Minibinder design review for a Bacillaceae PAS domain-containing protein

The binder covered a largely hydrophobic surface on a PAS domain-containing protein from Bacillaceae, where the target's N-terminal helix lay beside a sheet edged with charged residues. All structures and outcomes described here came from computation, and none was measured experimentally.

Target sequence: MLNRLDLFFQLFNNMTDLVYLTKVNSDKTFSYVLLNKPAKDLYGLTNESFGKPIEVVLPINAYQIIKGKYEEAMEKKKPIVYEDRVSVSTQSQNGSENKEIIYCESTITPVFNHDGECTHLLAIVRNLTEQREKEKEIQRMKGTAISFYNQFDIKEKNTI

Starting binder, 65 residues: MREILELIDKILEILIARLEYDAKRSGGGFFNPSDRNALRQLRQLRREILRDDSSDSSFERRRRR

Predicted structure:
């Protein structure tokens, strides 16, 4: 049994995808209970973040988006998939801050107990930035400029 | 302990389902060869965990009847 748990955590932490396990609290707030290494590294989250509502752990804009997606998955009672752009800050040698855009695809799966109550949500986040850059280069070489993000952004603005 | 194993099994189920969904979208191939290997390893681990737990489940079911 302990060898099985060790193997699980080795696989879990060595995945490229970011994995977040979130508990649904009795007061309908959400708390992180398990994150793999890539997930911890992205936001600089520490063990001190566990047990706290994600409202106080995350930046307000990120919290509002994530809360809405968790609630959608809970309402639909099935996995949801969405794409997002995440701005990540990096620092240069002299302390200057650089911002990078990371394109992500997120899958959120609600977990239910025997009574049909949603107790947890598992979020799996995949960084698509390299894949999208390769796709853009291939389309440019074919003489066709297809910008899925521009079409998606235009659609999103037009559907408000 | 049992609650932890049940949660790990659920996590494995979801990770496996995500990789299977990715493969289906790609026509049975993976964008990333490491995903194929990860799926194989996660499936194997889940089978081993479920085999151990089924022994306990059989004992538990017998006591309930």
């Amino acid at each position: 049994m302990l060898n099985r748990l060790d193997l699980f955590f080795q696989l879990f932490n060595n995945m490229t995808d970011l994995v977040y396990l979130t508990k649904v609290n009795s007061d309908k707030t959400f708390s992180y209970v398990l994150l793999n290494k890539p997930a911890k590294d992205l936001y600089g989250l520490t063990n001190e973040s566990f047990g706290k509502p994600i409202e106080v752990v995350l930046p307000i804009n990120a919290y509002q988006i994530i809360k809405g997606k968790y609630e959608e998955a809970m309402e639909k009672k099935k996995p949801i998939v969405y794409e997002d752009r995440v701005s990540v800050s990096t620092q240069s040698q002299n302390g200057s801050e650089n911002k990078e855009i990371i394109y992500c695809e997120s899958t959120i799966t609600p977990v239910f107990n025997h009574d049909g109550e949603c107790t947890h949500l598992l979020a799996i986040v995949r960084n698509l930035t390299e894949q999208r850059e390769k796709e853009k280069e291939i389309q440019r070489m074919k003489g066709t400029a297809i910008s899925f993000y521009n079409q998606f952004d235009i659609k999103e603005k037009n559907t408000i | 302990m049992r609650e932890i194993l049940e949660l790990i099994d659920k996590i494995l189920e979801i990770l496996i389902a995500r990789l299977e969904y990715d493969a289906k979208r790609s026509g049975g191939g993976f964008f990333n060869p490491s995903d194929r290997n990860a799926l194989r390893q996660l499936r194997q681990l889940r089978r081993e965990i479920l085999r151990d737990d089924s022994s306990d489940s059989s004992f538990e079911r017998r006591r309930r009847r």

The binder's first helix laid I8, I11, L12, I14 and L15 across a patch that included target F8, M15, L122 and I124, while its R18, D22 and R25 faced target E105 and R126. Its second helix ran along target R4, L7, F8 and L11. Each step was compared with the baseline, the best design up to that point. Below, residues belong to the binder unless marked as the target's.

Predicted affinity after the first step, L5Q+L12F+L45F, turned out lower. L5 had touched target M1, L12 had rested on target F8, and L45 had sat among target R4, L7, F8 and L11. The variant could not be placed reliably. Two new rings may have crowded target F8, but their effect could not be separated from that of L5Q. The starting design remained the baseline.

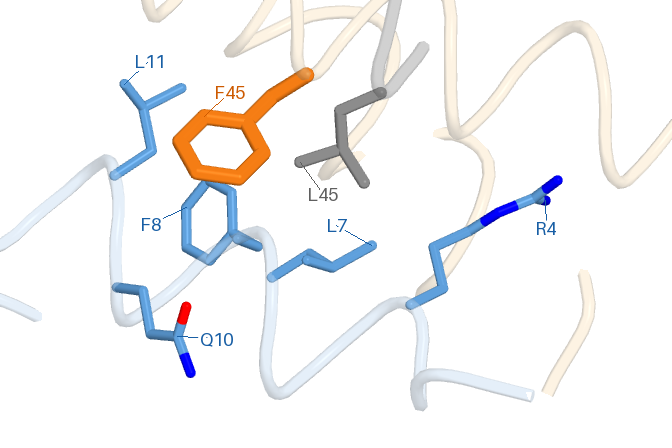
L45F is shown with the old side chain in gray, the new one in orange, and target R4, L7, F8, Q10 and L11 in blue. In every panel, a dashed line is a polar contact in that particular model; some don't hold up in repeat predictions, and the text doesn't count them.

In the model, F31I appeared neutral for binding. Neither side chain at this loop position kept a consistent contact with the target, and the mutation was not retained.

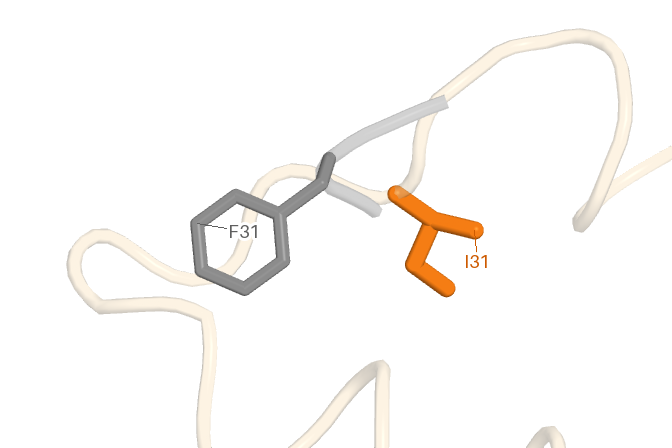
F31I is shown with the old binder laid onto the new pose and no target residue near enough to draw.

With L7K+Q41E+I49Y, predicted binding was greatly diminished. L7 had lain against target L21 and Q41 against target L11, while I49 had only grazed target R4. No dependable pose emerged. Putting charges beside two leucines could have been costly, as could the bulk of tyrosine, and all three mutations were dropped.

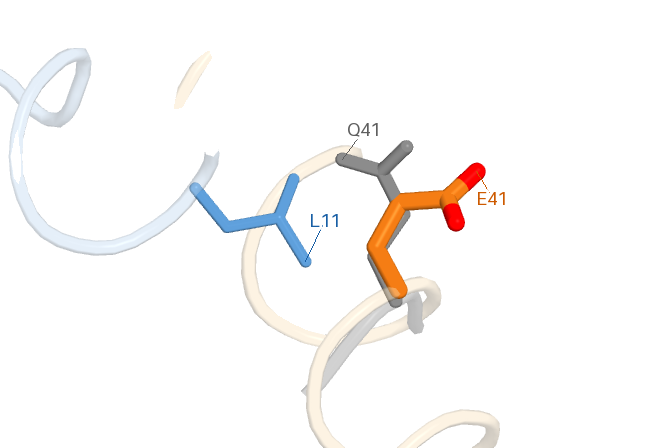
Q41E is shown beside target L11.

For L42F, the computed verdict was that binding was stabilized. Leucine at this second-helix position had reached only target L11, whereas phenylalanine also reached target F8 and M15. The larger ring probably filled hydrophobic space that leucine had left open. Elsewhere, K10 gained a hydrogen bond to the backbone of target F112, and D35 lost its salt bridge to target R126. L42F entered the baseline.

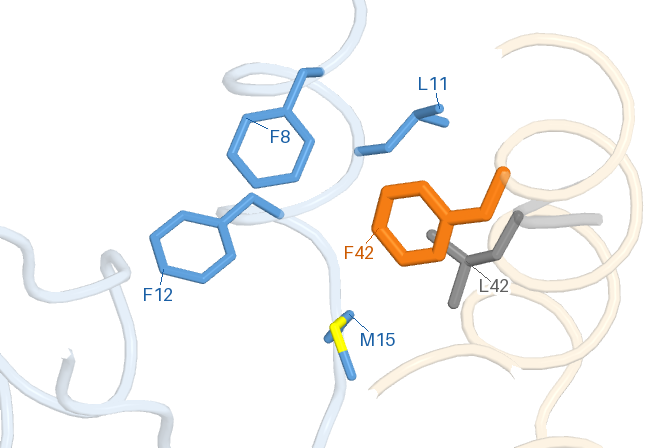
L42F is shown among target F8, L11, F12 and M15.

Evaluating K10I+L12F suggested far poorer predicted binding. K10 had leaned on target V111 and bonded to the backbone of target F112, a bond that an isoleucine side chain cannot make. L12 had contacted target F8. The variant had no reliable pose and was set aside. L12F had now appeared in two losing combinations, which hinted at limited room there without proving it.

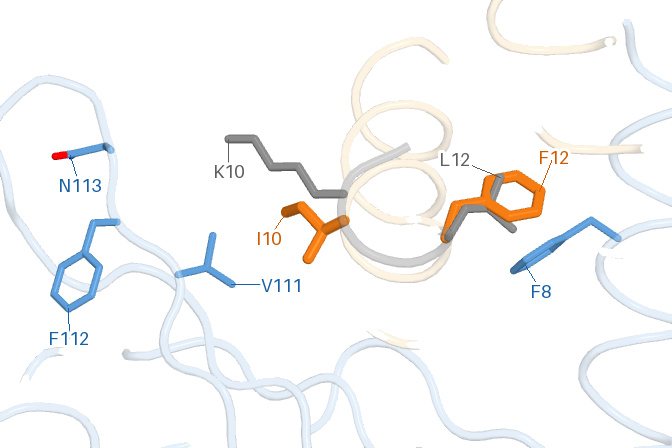
K10I+L12F is shown with target F8, V111, F112 and N113.

Against the baseline, S34T+F42I+E48W was predicted to make a much poorer binder. T34 lost the hydrogen bond that serine had made to the backbone of target N14, and I42 kept target L11 but let go of target F8 and M15. W48 replaced a salt bridge to target R4 with a backbone hydrogen bond and lay against target L7. The pose also shifted. Losing the ring at 42 plausibly contributed, though it was not tested alone, and nothing was carried forward.

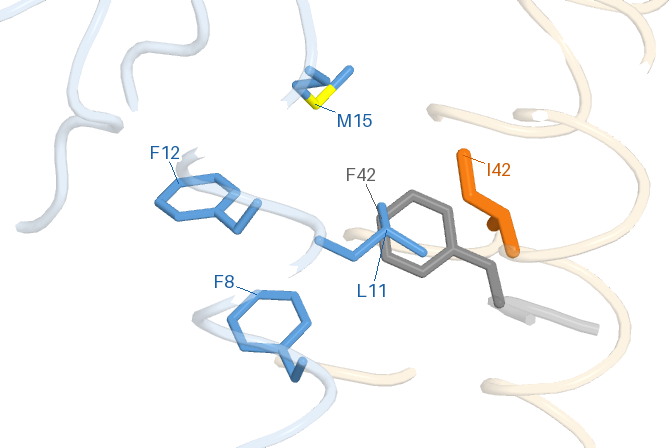
F42I is shown among target F8, L11, F12 and M15.

Modelled affinity following R18K+E48Q came out higher. K18 gave up arginine's salt bridge to target E105 and hydrogen bond to target T107, resting against target T107 and I124 and staying near the like charge of target R126. Q48 traded a salt bridge with target R4 for a hydrogen bond and packing. Meanwhile, R25 and D35 gained salt bridges to target E105 and R126, respectively. The benefit may have come from this rearranged charge network, although neither mutation was isolated. Both joined the baseline.

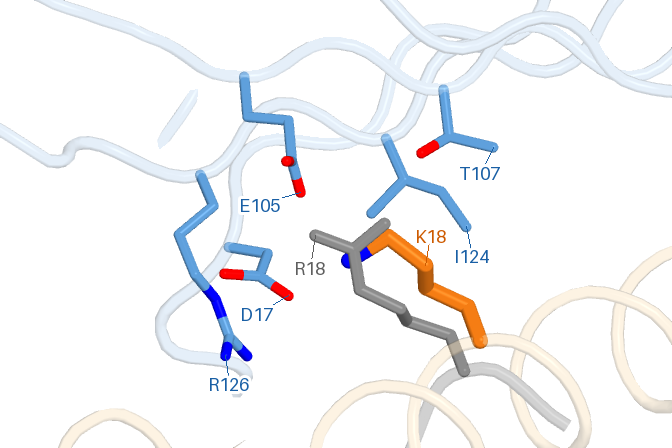
R18K is shown with target D17, E105, T107, I124 and R126.

By the calculation, I8V+L12T+Q48E appeared to compromise binding severely. I8 had touched target L5 and F8, L12 had also touched target F8, and Q48 had bonded to target R4. With no trustworthy pose, the cause stayed uncertain. Polar threonine may have been a poor cover for the target's aromatic ring, especially with a neighbor shortened at the same time. The baseline stood.

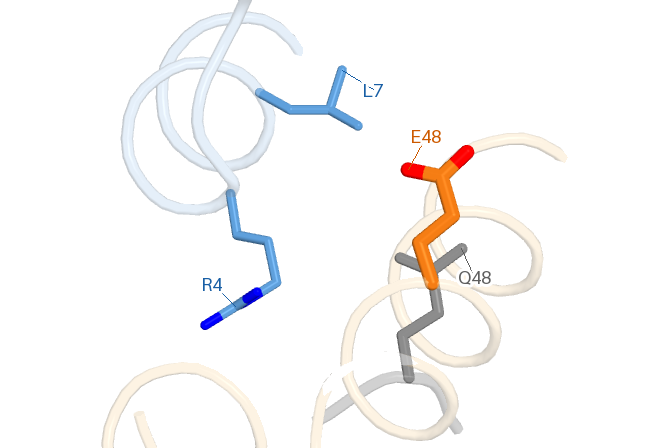
Q48E is shown beside target R4 and L7.

In the presence of D22E+R64E+R65K, predicted binding appeared essentially unaffected. E22 kept aspartate's salt bridge to target R126 and remained near the like charge of target E105, suggesting that either acid could serve. Positions 64 and 65 in the tail had no lasting target contact before or after. These mutations were not adopted.

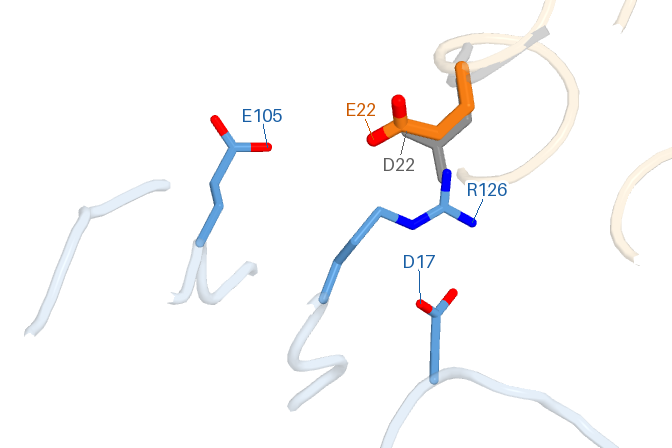
D22E is shown with target D17, E105 and R126.

The computed verdict on R25Q+Q41G+F42M was neutral for binding. Q25 lost the salt bridge to target E105, and G41 only brushed target L11. M42, however, preserved phenylalanine's contacts with target L11 and M15, as a long, flexible hydrophobic side chain might. New contacts, including a salt bridge from K18 to target D17 and packing of L19 against target M15, may have offset the losses. The baseline did not change.

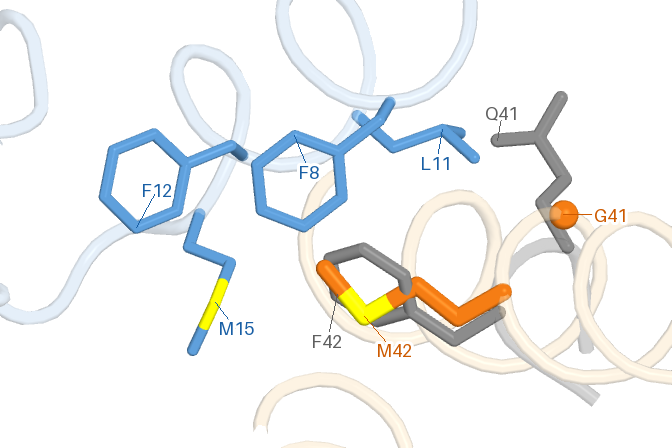
Q41G+F42M is shown with target F8, L11, F12 and M15.

Modelling L15R+R65E pointed to far poorer binding. L15 had nestled among target M15, V19, L122 and I124, whereas R65 had made no regular contact. The variant could not be positioned with confidence and was dropped. Forcing a charge into that hydrophobic hollow was the likelier cause, although the two mutations were not separated.

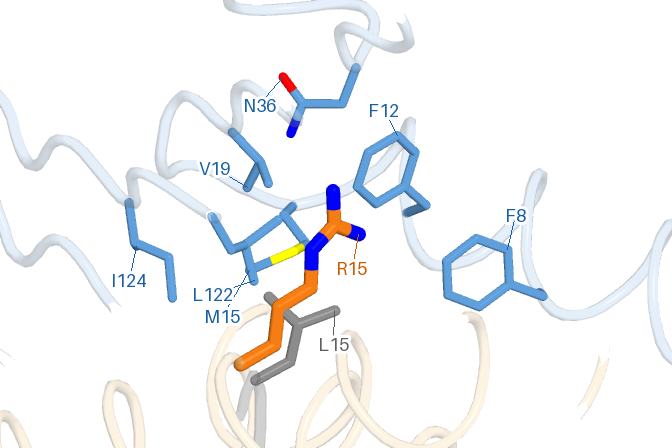
L15R is shown with the variant laid onto the earlier design's pose, near target F8, F12, M15, V19, N36, L122 and I124.

Relative to the baseline, E3P+I8V+F59A was predicted to give a better binder. V8 kept isoleucine's contact with target F8 but not with target L5, and positions 3 and 59 had no stable target contact in either form. In the loop, F31 came to lie against target Q131 and K134. The contacts at the mutated sites did not explain the gain, and no single mutation could be credited. All three were carried forward. Since valine was tolerated here, the earlier loss with I8V+L12T+Q48E more probably involved its partners.

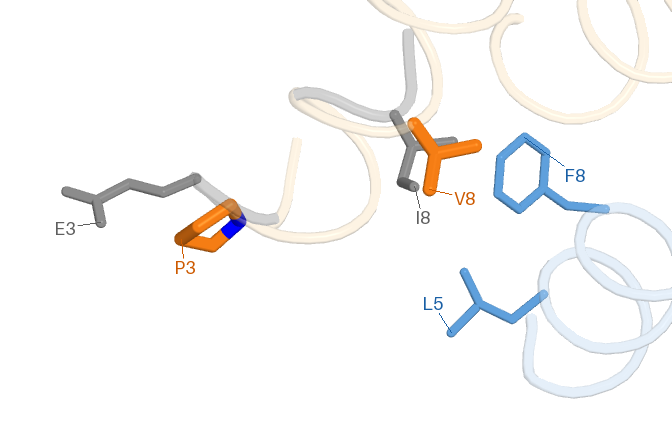
E3P+I8V is shown with target L5 and F8.

Predicted affinity following D22K turned out lower. Aspartate had formed a salt bridge with target R126 despite lying near the acidic target D17 and E105. Lysine instead paired with target D17 and hydrogen-bonded to target T16. Those contacts looked favorable, so the result suggested that the link to target R126 was worth more than its replacements. D22 was kept.

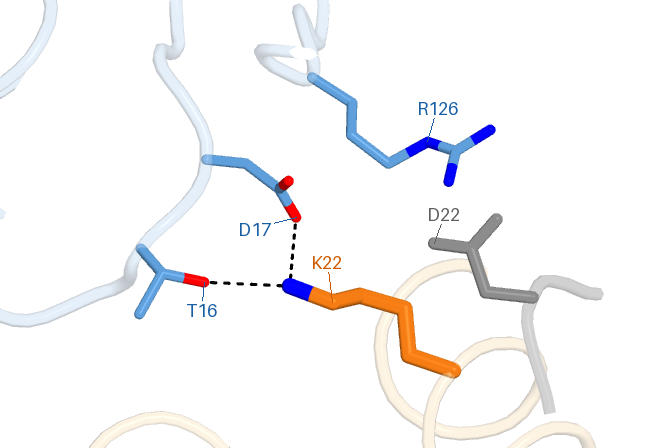
D22K is shown with target T16, D17 and R126.

In the model, S57K appeared to leave binding about the same. This position, late in the second helix, did not engage the target consistently as either serine or lysine, so the added charge had no evident partner. It was not retained.

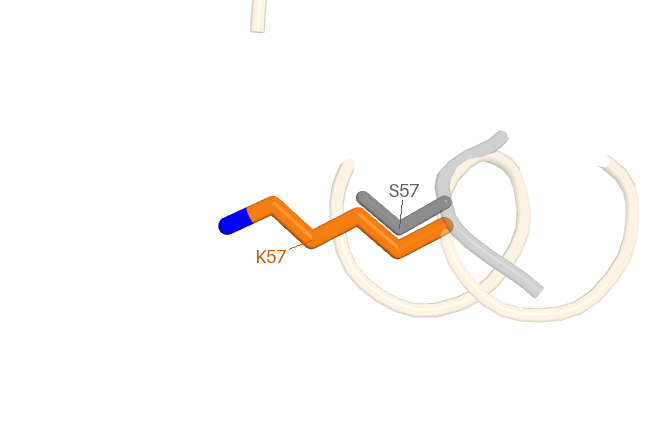
S57K is shown with no target residue close enough to draw.

With Y21E+D22K+S54A present, computed binding appeared diminished. Positions 21 and 54 had no persistent target contacts before or after. K22 again exchanged target R126 for target T16 and D17, and V8 lost its contact with target F8. The result resembled that of D22K alone, suggesting that the other two mutations did not make up for the charge reversal. The baseline was kept.

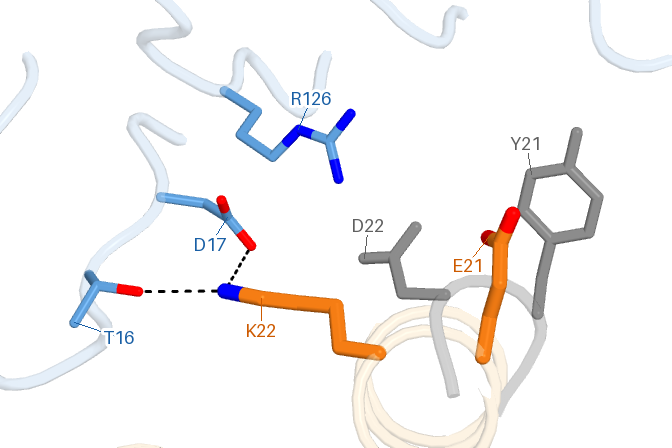
Y21E+D22K is shown with target T16, D17 and R126.

For L45Q, the predicted verdict was that binding was destabilized. Leucine had fitted against target R4, L7 and F8. Glutamine still touched target L7 and F8 and bonded to the backbone of target R4, but Q48 lost its own hydrogen bond to that arginine. A polar amide probably could not repay the cost of shedding water in this hydrophobic spot. L45 stayed.

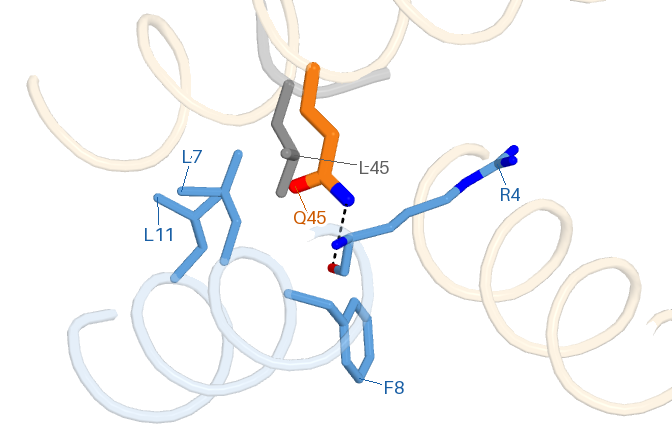
L45Q is shown among target R4, L7, F8 and L11.

Assessing L12V+S58A+R63A suggested little change in predicted binding. V12 maintained leucine's contact with target F8, so a smaller aliphatic side chain seemed sufficient, and positions 58 and 63 remained without settled target contacts. I11 and L15 gained packing against target L21 and L122, respectively, while loop residues F31 and N32 lost contacts. The mutations were not taken up.

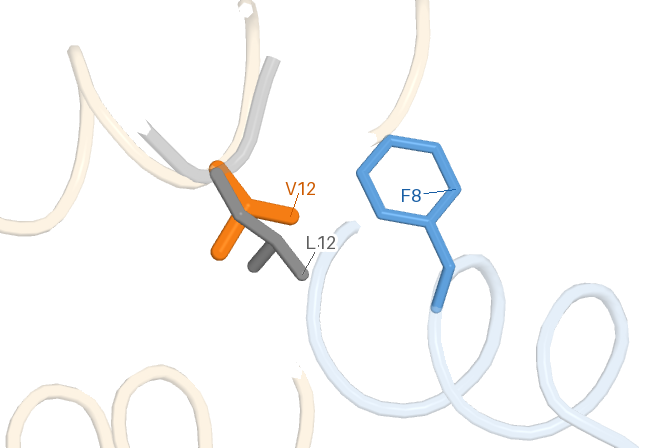
L12V is shown beside target F8.

The best design overall carried E3P+I8V+R18K+L42F+E48Q+F59A. It was predicted to bind far better than the starting design, with a confidently modelled interface.

Final binder: MRPILELVDKILEILIAKLEYDAKRSGGGFFNPSDRNALRQFRQLRRQILRDDSSDSSAERRRRR

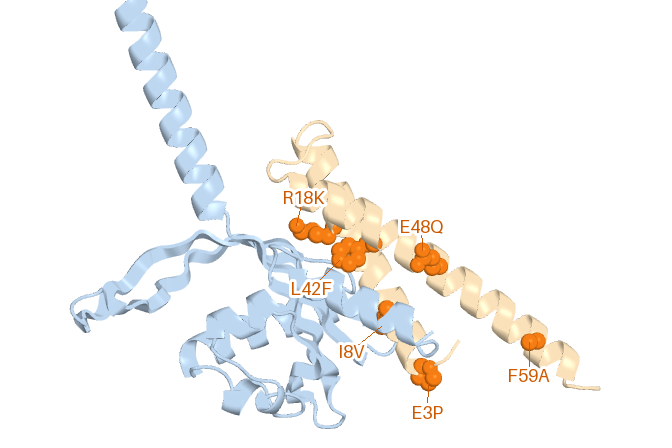
The final complex is shown with the target in pale blue, the binder in pale orange, and side chains that differ from the start as orange spheres.

The predictions favored a hydrophobic face spanning both binder helices. Aliphatic residues at 8, 11 and 12 surrounded target F8, with valine tolerated at 8 and 12, while L7, I14 and L15 covered the sheet. Position 42 did best with a side chain that reached both target L11 and M15: phenylalanine improved on leucine, and methionine was tolerated in combination. Position 45 preferred leucine to glutamine. At the polar edges, the predictions favored an acid at 22 facing target R126, and K18 together with Q48 over the original pair.

The clearest changes to avoid, each tested alone, were lysine at 22 and glutamine at 45. Charges at 7, 15 or 41, phenylalanine at 12 or 45, threonine at 12, and isoleucine at 10 or 42 were also suspect, though seen only in combinations. The C-terminal positions tested made no consistent contact and accepted varied side chains. Above all, the predictions favored close nonpolar packing around target F8, L11 and M15, bordered by a salt bridge to target R126.